# Substitutions in a nanobody against a bacterial trypsin-like serine protease

The target was a bacterial trypsin-like serine protease, or possibly one domain of it: METMKIKVTKAEWDLRAKTKFLRVDGIVMVDSFDDEVIAEQDEDHAVNEKILTINIAINPSGGPKQRQPLPFHFVRMTDGCEPWTHIQAKDRSGTSVNYPITKISYA

The starting nanobody, numbered sequentially along the chain, was: QVQLQESGGGLVQPGGSLRLSCAASGFEFSDGIMYWVRQAPEKGLEWVSTILSNQNVFYYKDSVKGRFTVSRDNAKNTLYLQMNSLKPEDAAQYYCATFVYGGYTFKYRGQGTQVTVSS

This is the structural model for those sequences.
């Protein structure tokens, strides 16, 4: 593959505590180390109920172009009953990746 | 609190080698995505290498591929950069960097270590 745009490294749904969290980490290729990366859920364009869609937006800094990975991070509180099995991370160009969610509970 | 401390810089001749280290504390190092960046006089900050929390996934700036090797030792909370076949254009202050999340994304880098290539 000539260029990697988005890679998800972790999608974990922590169900151990009273407040339950879904955490998604990854990287996205940007043009400058000082660019801002924003990860937000896209509830309006969801693929289906089992996929949580996350939009990865890059706000350019205007600095010198150096193609490099920067991290993205998404966290939300959950009820723990949502039907999600996968996340989809996508950018404005339509590049997307799907990644399975790992549920974490007491053993 | 997050602390990053680089070491291992020095003066070498072209073609020489150096190994940089970055001692990290104040965050869960094994979860961290770690970066090497550098800054030469009159230049902006330049990305050199990235290593993900999964030690088998790493990225390099094209001009250092094949010459530099990034690695990490999560048991020692230490990031490394092995630099071989050094060139005058590699001379710079080298920093390790990471991002930490706690409401906002925070960028951290150390004080840096100087790499000087004679000539």
């Amino acid at each position: 593959m000539e260029t990697m745009k988005i890679k998800v490294t972790k999608a974990e749904w922590d169900l151990r505590a009273k407040t339950k969290f879904l955490r998604v980490d990854g990287i996205v290729m940007v043009d400058s180390f000082d660019d801002e990366v924003i990860a937000e859920q896209d509830e309006d364009h969801a693929v289906n109920e089992k996929i949580l869609t996350i939009n990865i937006a890059i706000n350019p800094s205007g600095g010198p172009k150096q193609r490099q990975p920067l991290p993205f991070h998404f966290v939300r509180m959950t009820d723990g009953c949502e039907p999600w099995t996968h996340i989809q991370a996508k950018d404005r160009s339509g590049t997307s990746v799907n990644y399975p969610i790992t549920k974490i509970s007491y053993a | 609190q997050v602390q990053l401390q680089e070491s291992g810089g020095g003066l070498v001749q072209p073609g020489g080698s150096l190994r940089l280290s970055c001692a990290a504390s104040g965050f869960e190092f094994s979860d961290g995505i770690m970066y090497w960046v550098r800054q030469a006089p009159e230049k902006g900050l330049e990305w050199v290498s990235t290593i993900l929390s999964n030690q088998n996934v790493f990225y390099y700036k094209d001009s250092v591929k094949g010459r530099f090797t990034v690695s990490r030792d999560n048991a020692k909370n230490t990031l490394y950069l092995q630099m071989n076949s050094l060139k005058p254009e590699d001379a710079a202050q080298y920093y390790c960097a990471t991002f930490v999340y706690g409401g906002y994304t925070f960028k951290y880098r150390g004080q840096g270590t100087q790499v000087t290539v004679s000539s």

All structures and binding effects described here were inferred by computation rather than observed.

1. One would expect the mutant with Y to F at position 59 to bind about as tightly as the starting design, which remained the baseline. In CDR2, either ring lay against target I27 and P69, suggesting that the hydroxyl mattered little. F59 also reached target M4, while binder L45 lost a backbone hydrogen bond to target Q66.

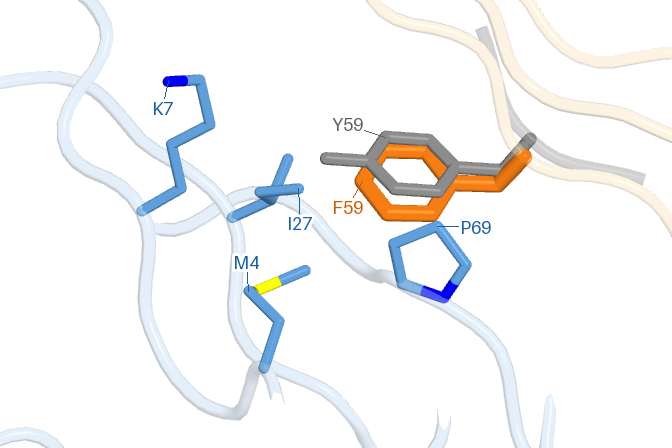
Y to F at position 59, with the old side chain gray, the new one orange, and target M4, K7, I27 and P69 blue. In every panel, a dashed line is a polar contact in that particular model; the text follows the consensus of the predictions, so the two can differ.

2. Carrying Y to F at position 101, the binder was impaired in predicted binding. In CDR3, Y101 had rested against target H73, but the mutant could not be placed reliably. The hydroxyl may have mattered here, although no modelled hydrogen bond explained why. Y101 stayed.

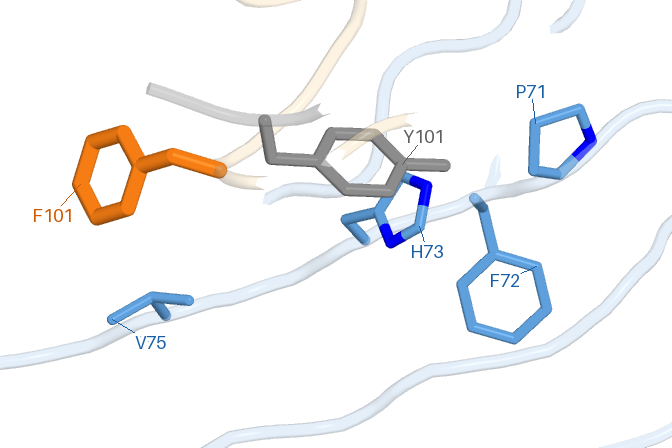
Y to F at position 101, with target P71, F72, H73 and V75.

3. After F to E at position 99, the binder was predicted to hold the target more loosely than the baseline did. The CDR3 ring had touched target F33, L70 and P71, and without it the binding arrangement was uncertain. A charge was probably costly to bury among these nonpolar residues, and F99 was retained.

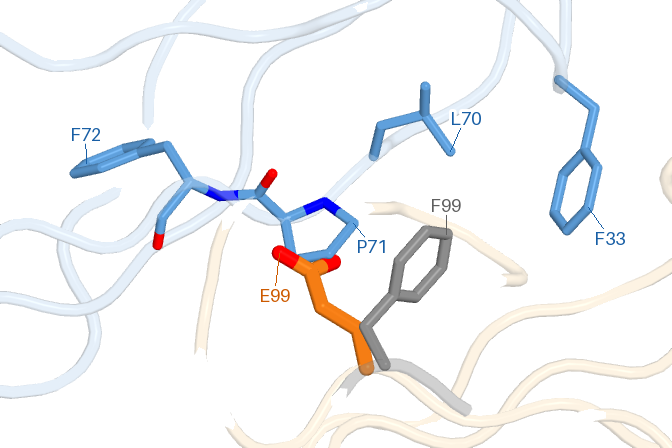
F to E at position 99, overlaid on the baseline pose, with target F33, L70, P71 and F72.

4. The mutant with D to Y at position 31 was expected to bind more weakly than the baseline and was dropped. D31, in CDR1, had formed a salt bridge with target K10, which neutral tyrosine could not reproduce. That loss was a plausible cause, though the mutant gave no dependable structure.

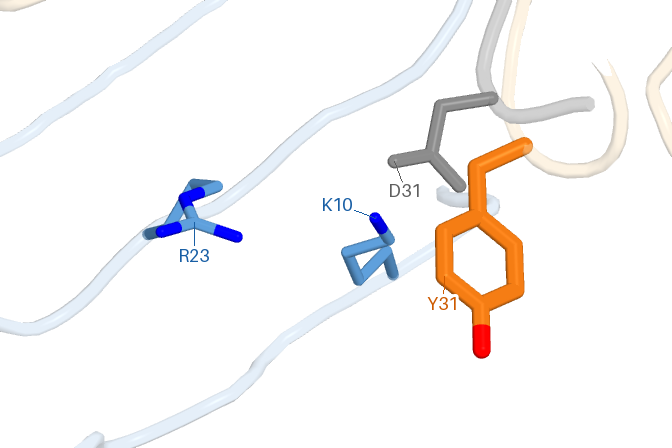
D to Y at position 31, with target K10 and R23.

5. With V to D at position 57, predicted binding improved, and the mutant became the baseline. In CDR2, valine had merely leaned against target K7, whereas aspartate formed a salt bridge with it. Pairing the charges apparently outweighed the loss of the backbone hydrogen bond from binder L45 to target Q66.

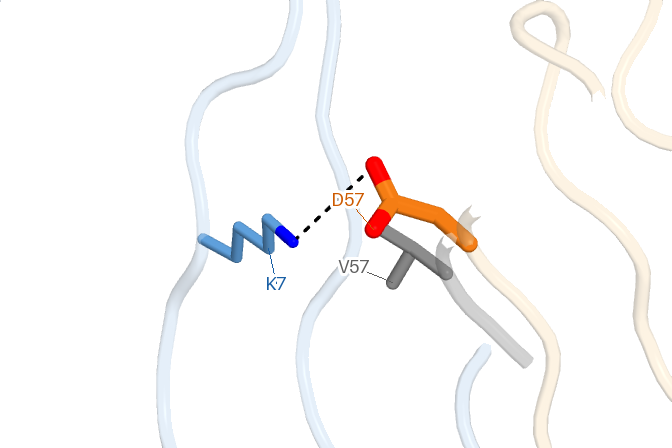
V to D at position 57, with target K7.

6. After S to Q at position 53, the modelled binder held on more tightly than the baseline, and the substitution was carried forward. Serine had made no consistent contact from this CDR2 site, but the longer glutamine hydrogen-bonded to target T9, a likely source of the gain. Binder L52 also picked up contact with target K7, while binder Y35 lost touch with target F33.

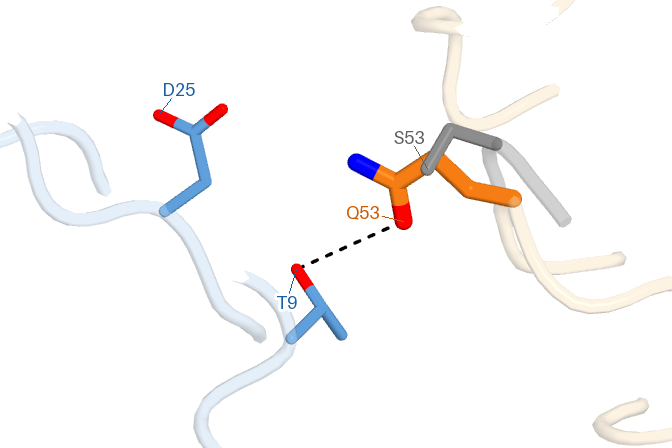
S to Q at position 53, with target T9 and D25.

7. One would expect the mutant with L to N at position 52 to bind far more weakly than the baseline. This CDR2 leucine had nestled against target K7, T9 and I27, and no convincing complex emerged without it. The polar amide was probably a poor replacement for that nonpolar packing, so L52 stayed.

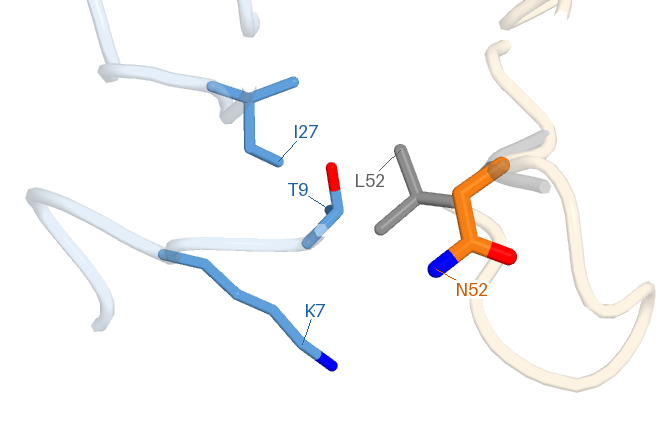
L to N at position 52, overlaid on the baseline pose, with target K7, T9 and I27.

8. Carrying D to W at position 31, the binder fell below the baseline in computed binding and was set aside. The salt bridge to target K10 gave way to glancing contacts with K10, E12, R23 and D25. Brushing several charged residues with a large ring seemed a poor trade for one charge pair.

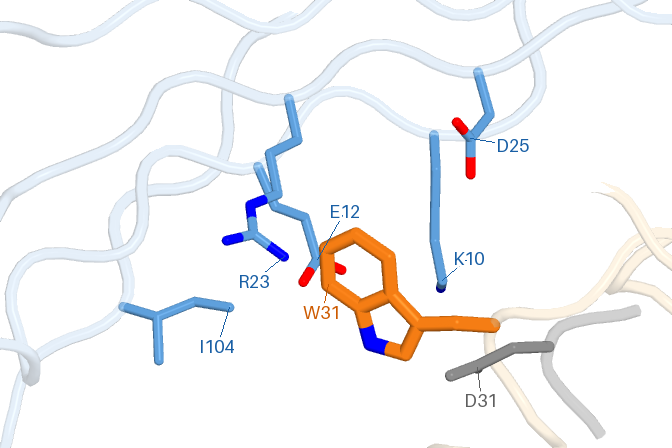
D to W at position 31, with target K10, E12, R23, D25 and I104.

9. After Y to F at position 59, now alongside Q53 and D57, the binder was predicted to hold on about as tightly as the baseline. The ring kept target M4, I27 and P69 as neighbors and lost only M1. Again the hydroxyl looked dispensable, but removing it brought no clear benefit, and Y59 remained.

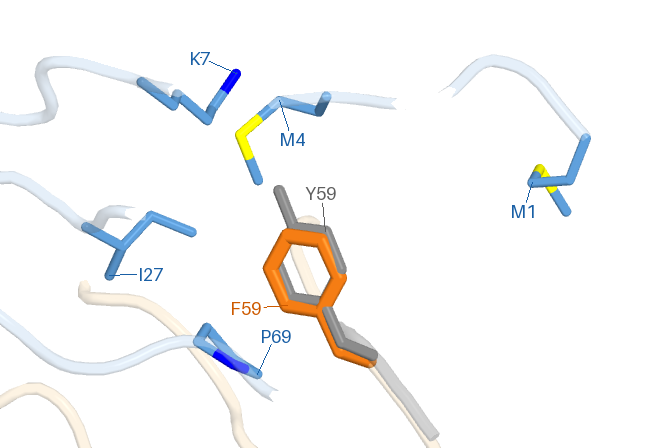
Y to F at position 59, with target M1, M4, K7, I27 and P69.

10. The mutant with F to I at position 99 was expected to bind far more weakly than the baseline and was discarded. F99 had contacted target F33 and P71, whereas the mutant's placement was unresolved. Being hydrophobic was apparently not enough, perhaps because branched isoleucine lacked the ring's reach and flat face.

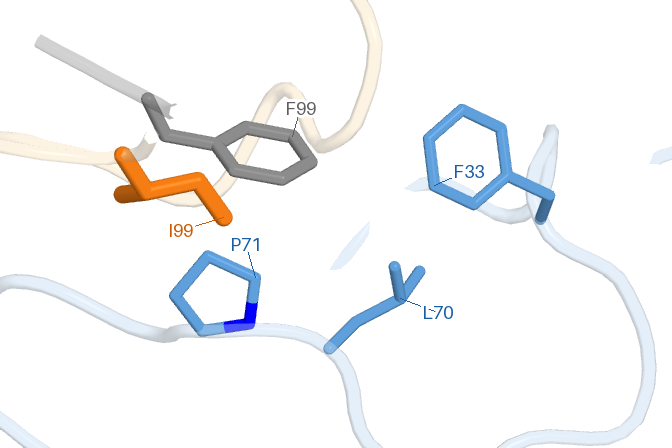
F to I at position 99, overlaid on the baseline pose, with target F33, L70 and P71.

11. With D to Q at position 31, predicted binding was essentially unchanged, and the baseline kept D31. A hydrogen bond to target K10 replaced the salt bridge. Taken with the tyrosine and tryptophan results, this suggested that K10 needed a well-placed polar partner of modest size, not necessarily a charged one.

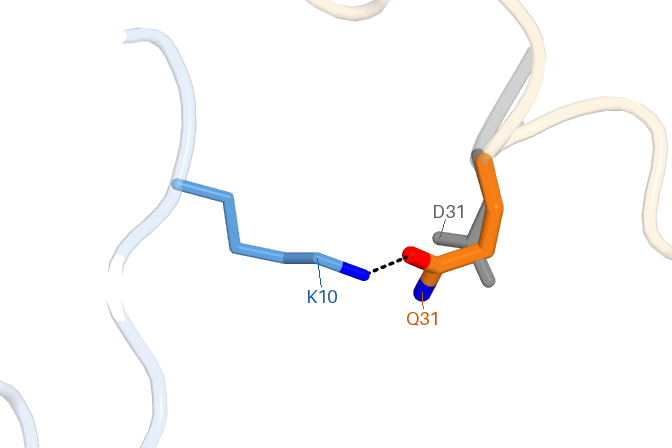
D to Q at position 31, with target K10.

12. After Y to F at position 35, the binder was computed to hold the target more tightly and became the baseline. In CDR1, Y35 had touched target P71 and hydrogen-bonded to the backbone of target P69. F35 gave up that bond, kept P71 and added target L70. A plain ring may have fitted this nonpolar patch better, although the contacts alone did not settle why.

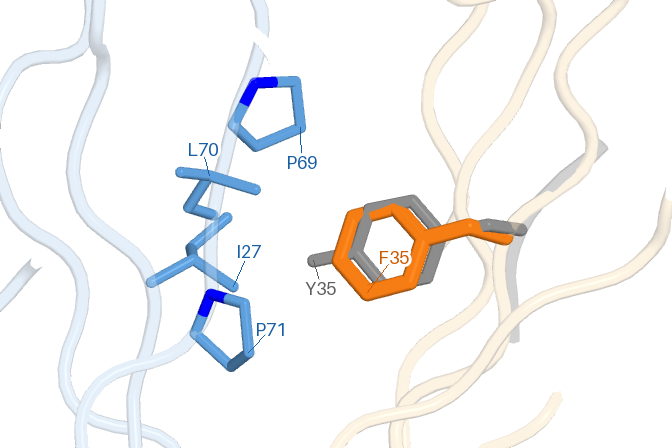
Y to F at position 35, with target I27, P69, L70 and P71.

13. One would expect the mutant with T to P at position 105 to bind about as tightly as the baseline. Threonine had no lasting contact from this CDR3 site, while proline met target P71. Binder F99 shifted from target F33 to F72 and H73, binder W47 gained target F33, and binder F35 lost target L70. These changes seemed to cancel out, and T105 stayed.

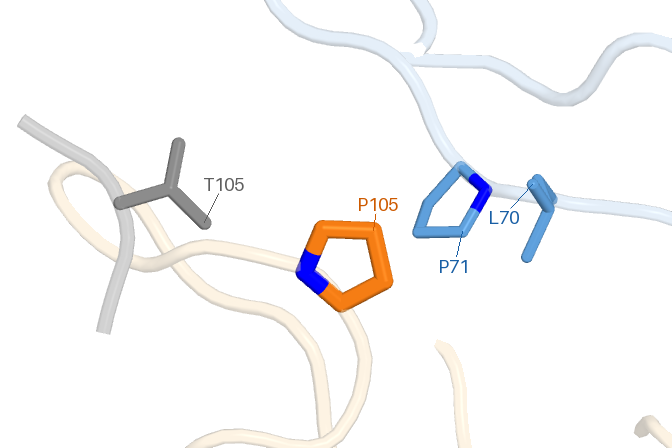
T to P at position 105, with the earlier binder overlaid on the new pose beside target L70 and P71.

14. Carrying A to L at position 97, the binder improved in predicted binding and became the baseline. At the start of CDR3, alanine had made no stable contact, but leucine reached the ring of target F33. This hydrophobic contact apparently outweighed two losses, binder F35 with target L70 and binder F99 with target F33.

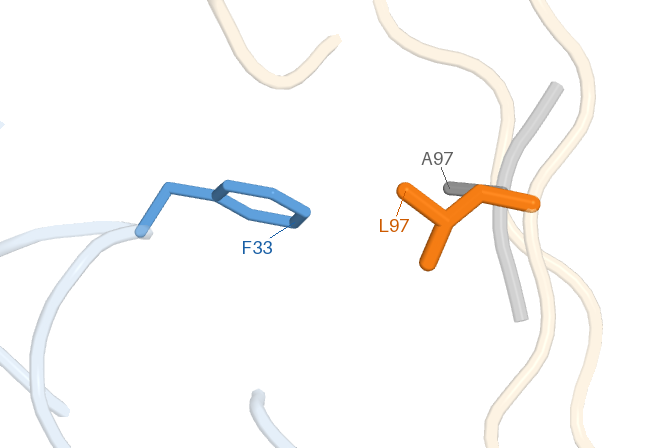
A to L at position 97, with target F33.

15. After L to D at position 97, the modelled binder held on more loosely than the baseline, so L97 was kept. Aspartate only grazed target F33. Like alanine, it probably offered too little nonpolar surface, and its charge would have been poorly accommodated beside the ring.

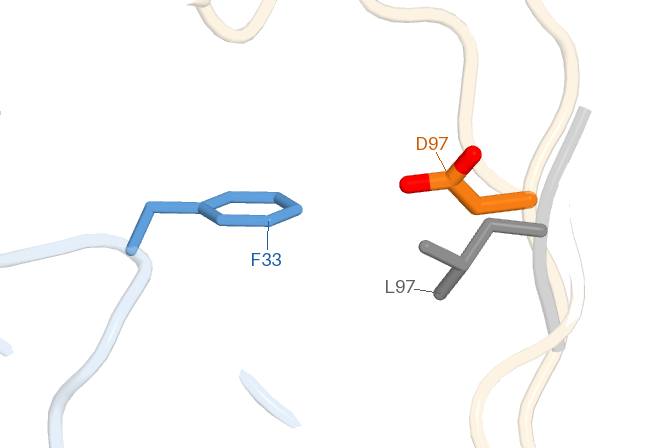
L to D at position 97, with target F33.

16. The mutant with F to V at position 99 was expected to bind far more weakly than the baseline and was not adopted. Valine still touched target P71, and binder K107 gained a hydrogen bond to the backbone of target F33, so the contacts did not explain the drop. Together with glutamate and isoleucine, the result pointed to a need for phenylalanine's size or shape.

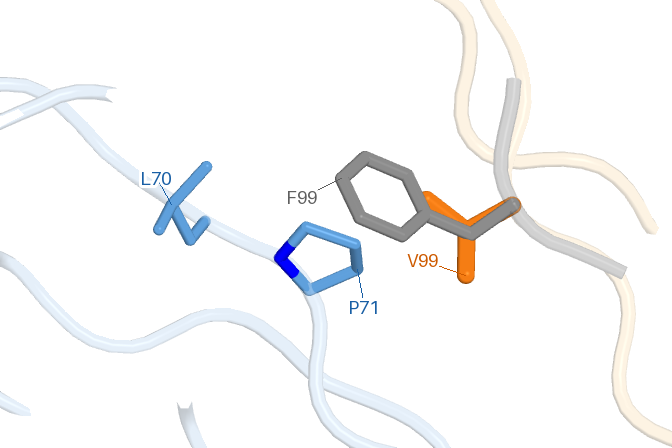
F to V at position 99, with target L70 and P71.

The best design overall was mutant 14, which was predicted to bind far better than the starting nanobody and had a confidently modelled interface. It combined V to D at position 57, S to Q at position 53, Y to F at position 35 and A to L at position 97.

Its sequence was: QVQLQESGGGLVQPGGSLRLSCAASGFEFSDGIMFWVRQAPEKGLEWVSTILQNQNDFYYKDSVKGRFTVSRDNAKNTLYLQMNSLKPEDAAQYYCLTFVYGGYTFKYRGQGTQVTVSS

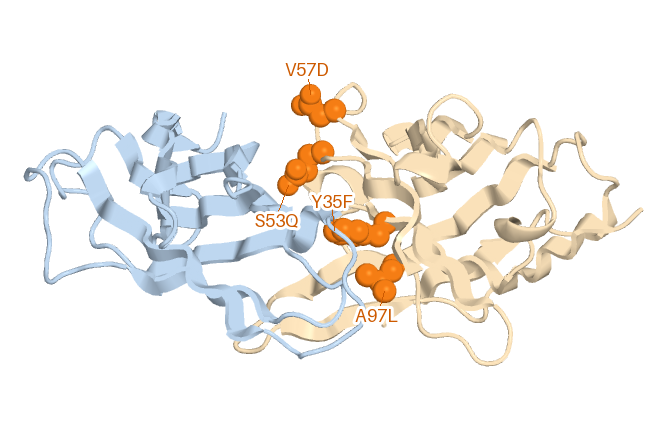
The whole final complex, with the target pale blue, the binder pale orange and the side chains that differ from the start as orange spheres.

Against this target, the predictions favored nonpolar side chains facing its hydrophobic residues. Binder F35 and F99 met target P71, and binder L97 and framework V37 met target F33. Binder W47, T50 and Y59 gathered around target P69, while binder I33, L52 and Y59 covered target I27. Position 35 did better with phenylalanine, position 101 did better with tyrosine against target H73, and position 59 accepted either.

They also favored a polar partner for each of target K7, T9 and K10: aspartate at binder position 57, glutamine at 53, and aspartate or glutamine at 31, respectively. They argued against bulky aromatics at 31 and acidic residues at 97 or 99, and most strongly against asparagine in place of L52 or a smaller, branched side chain in place of F99.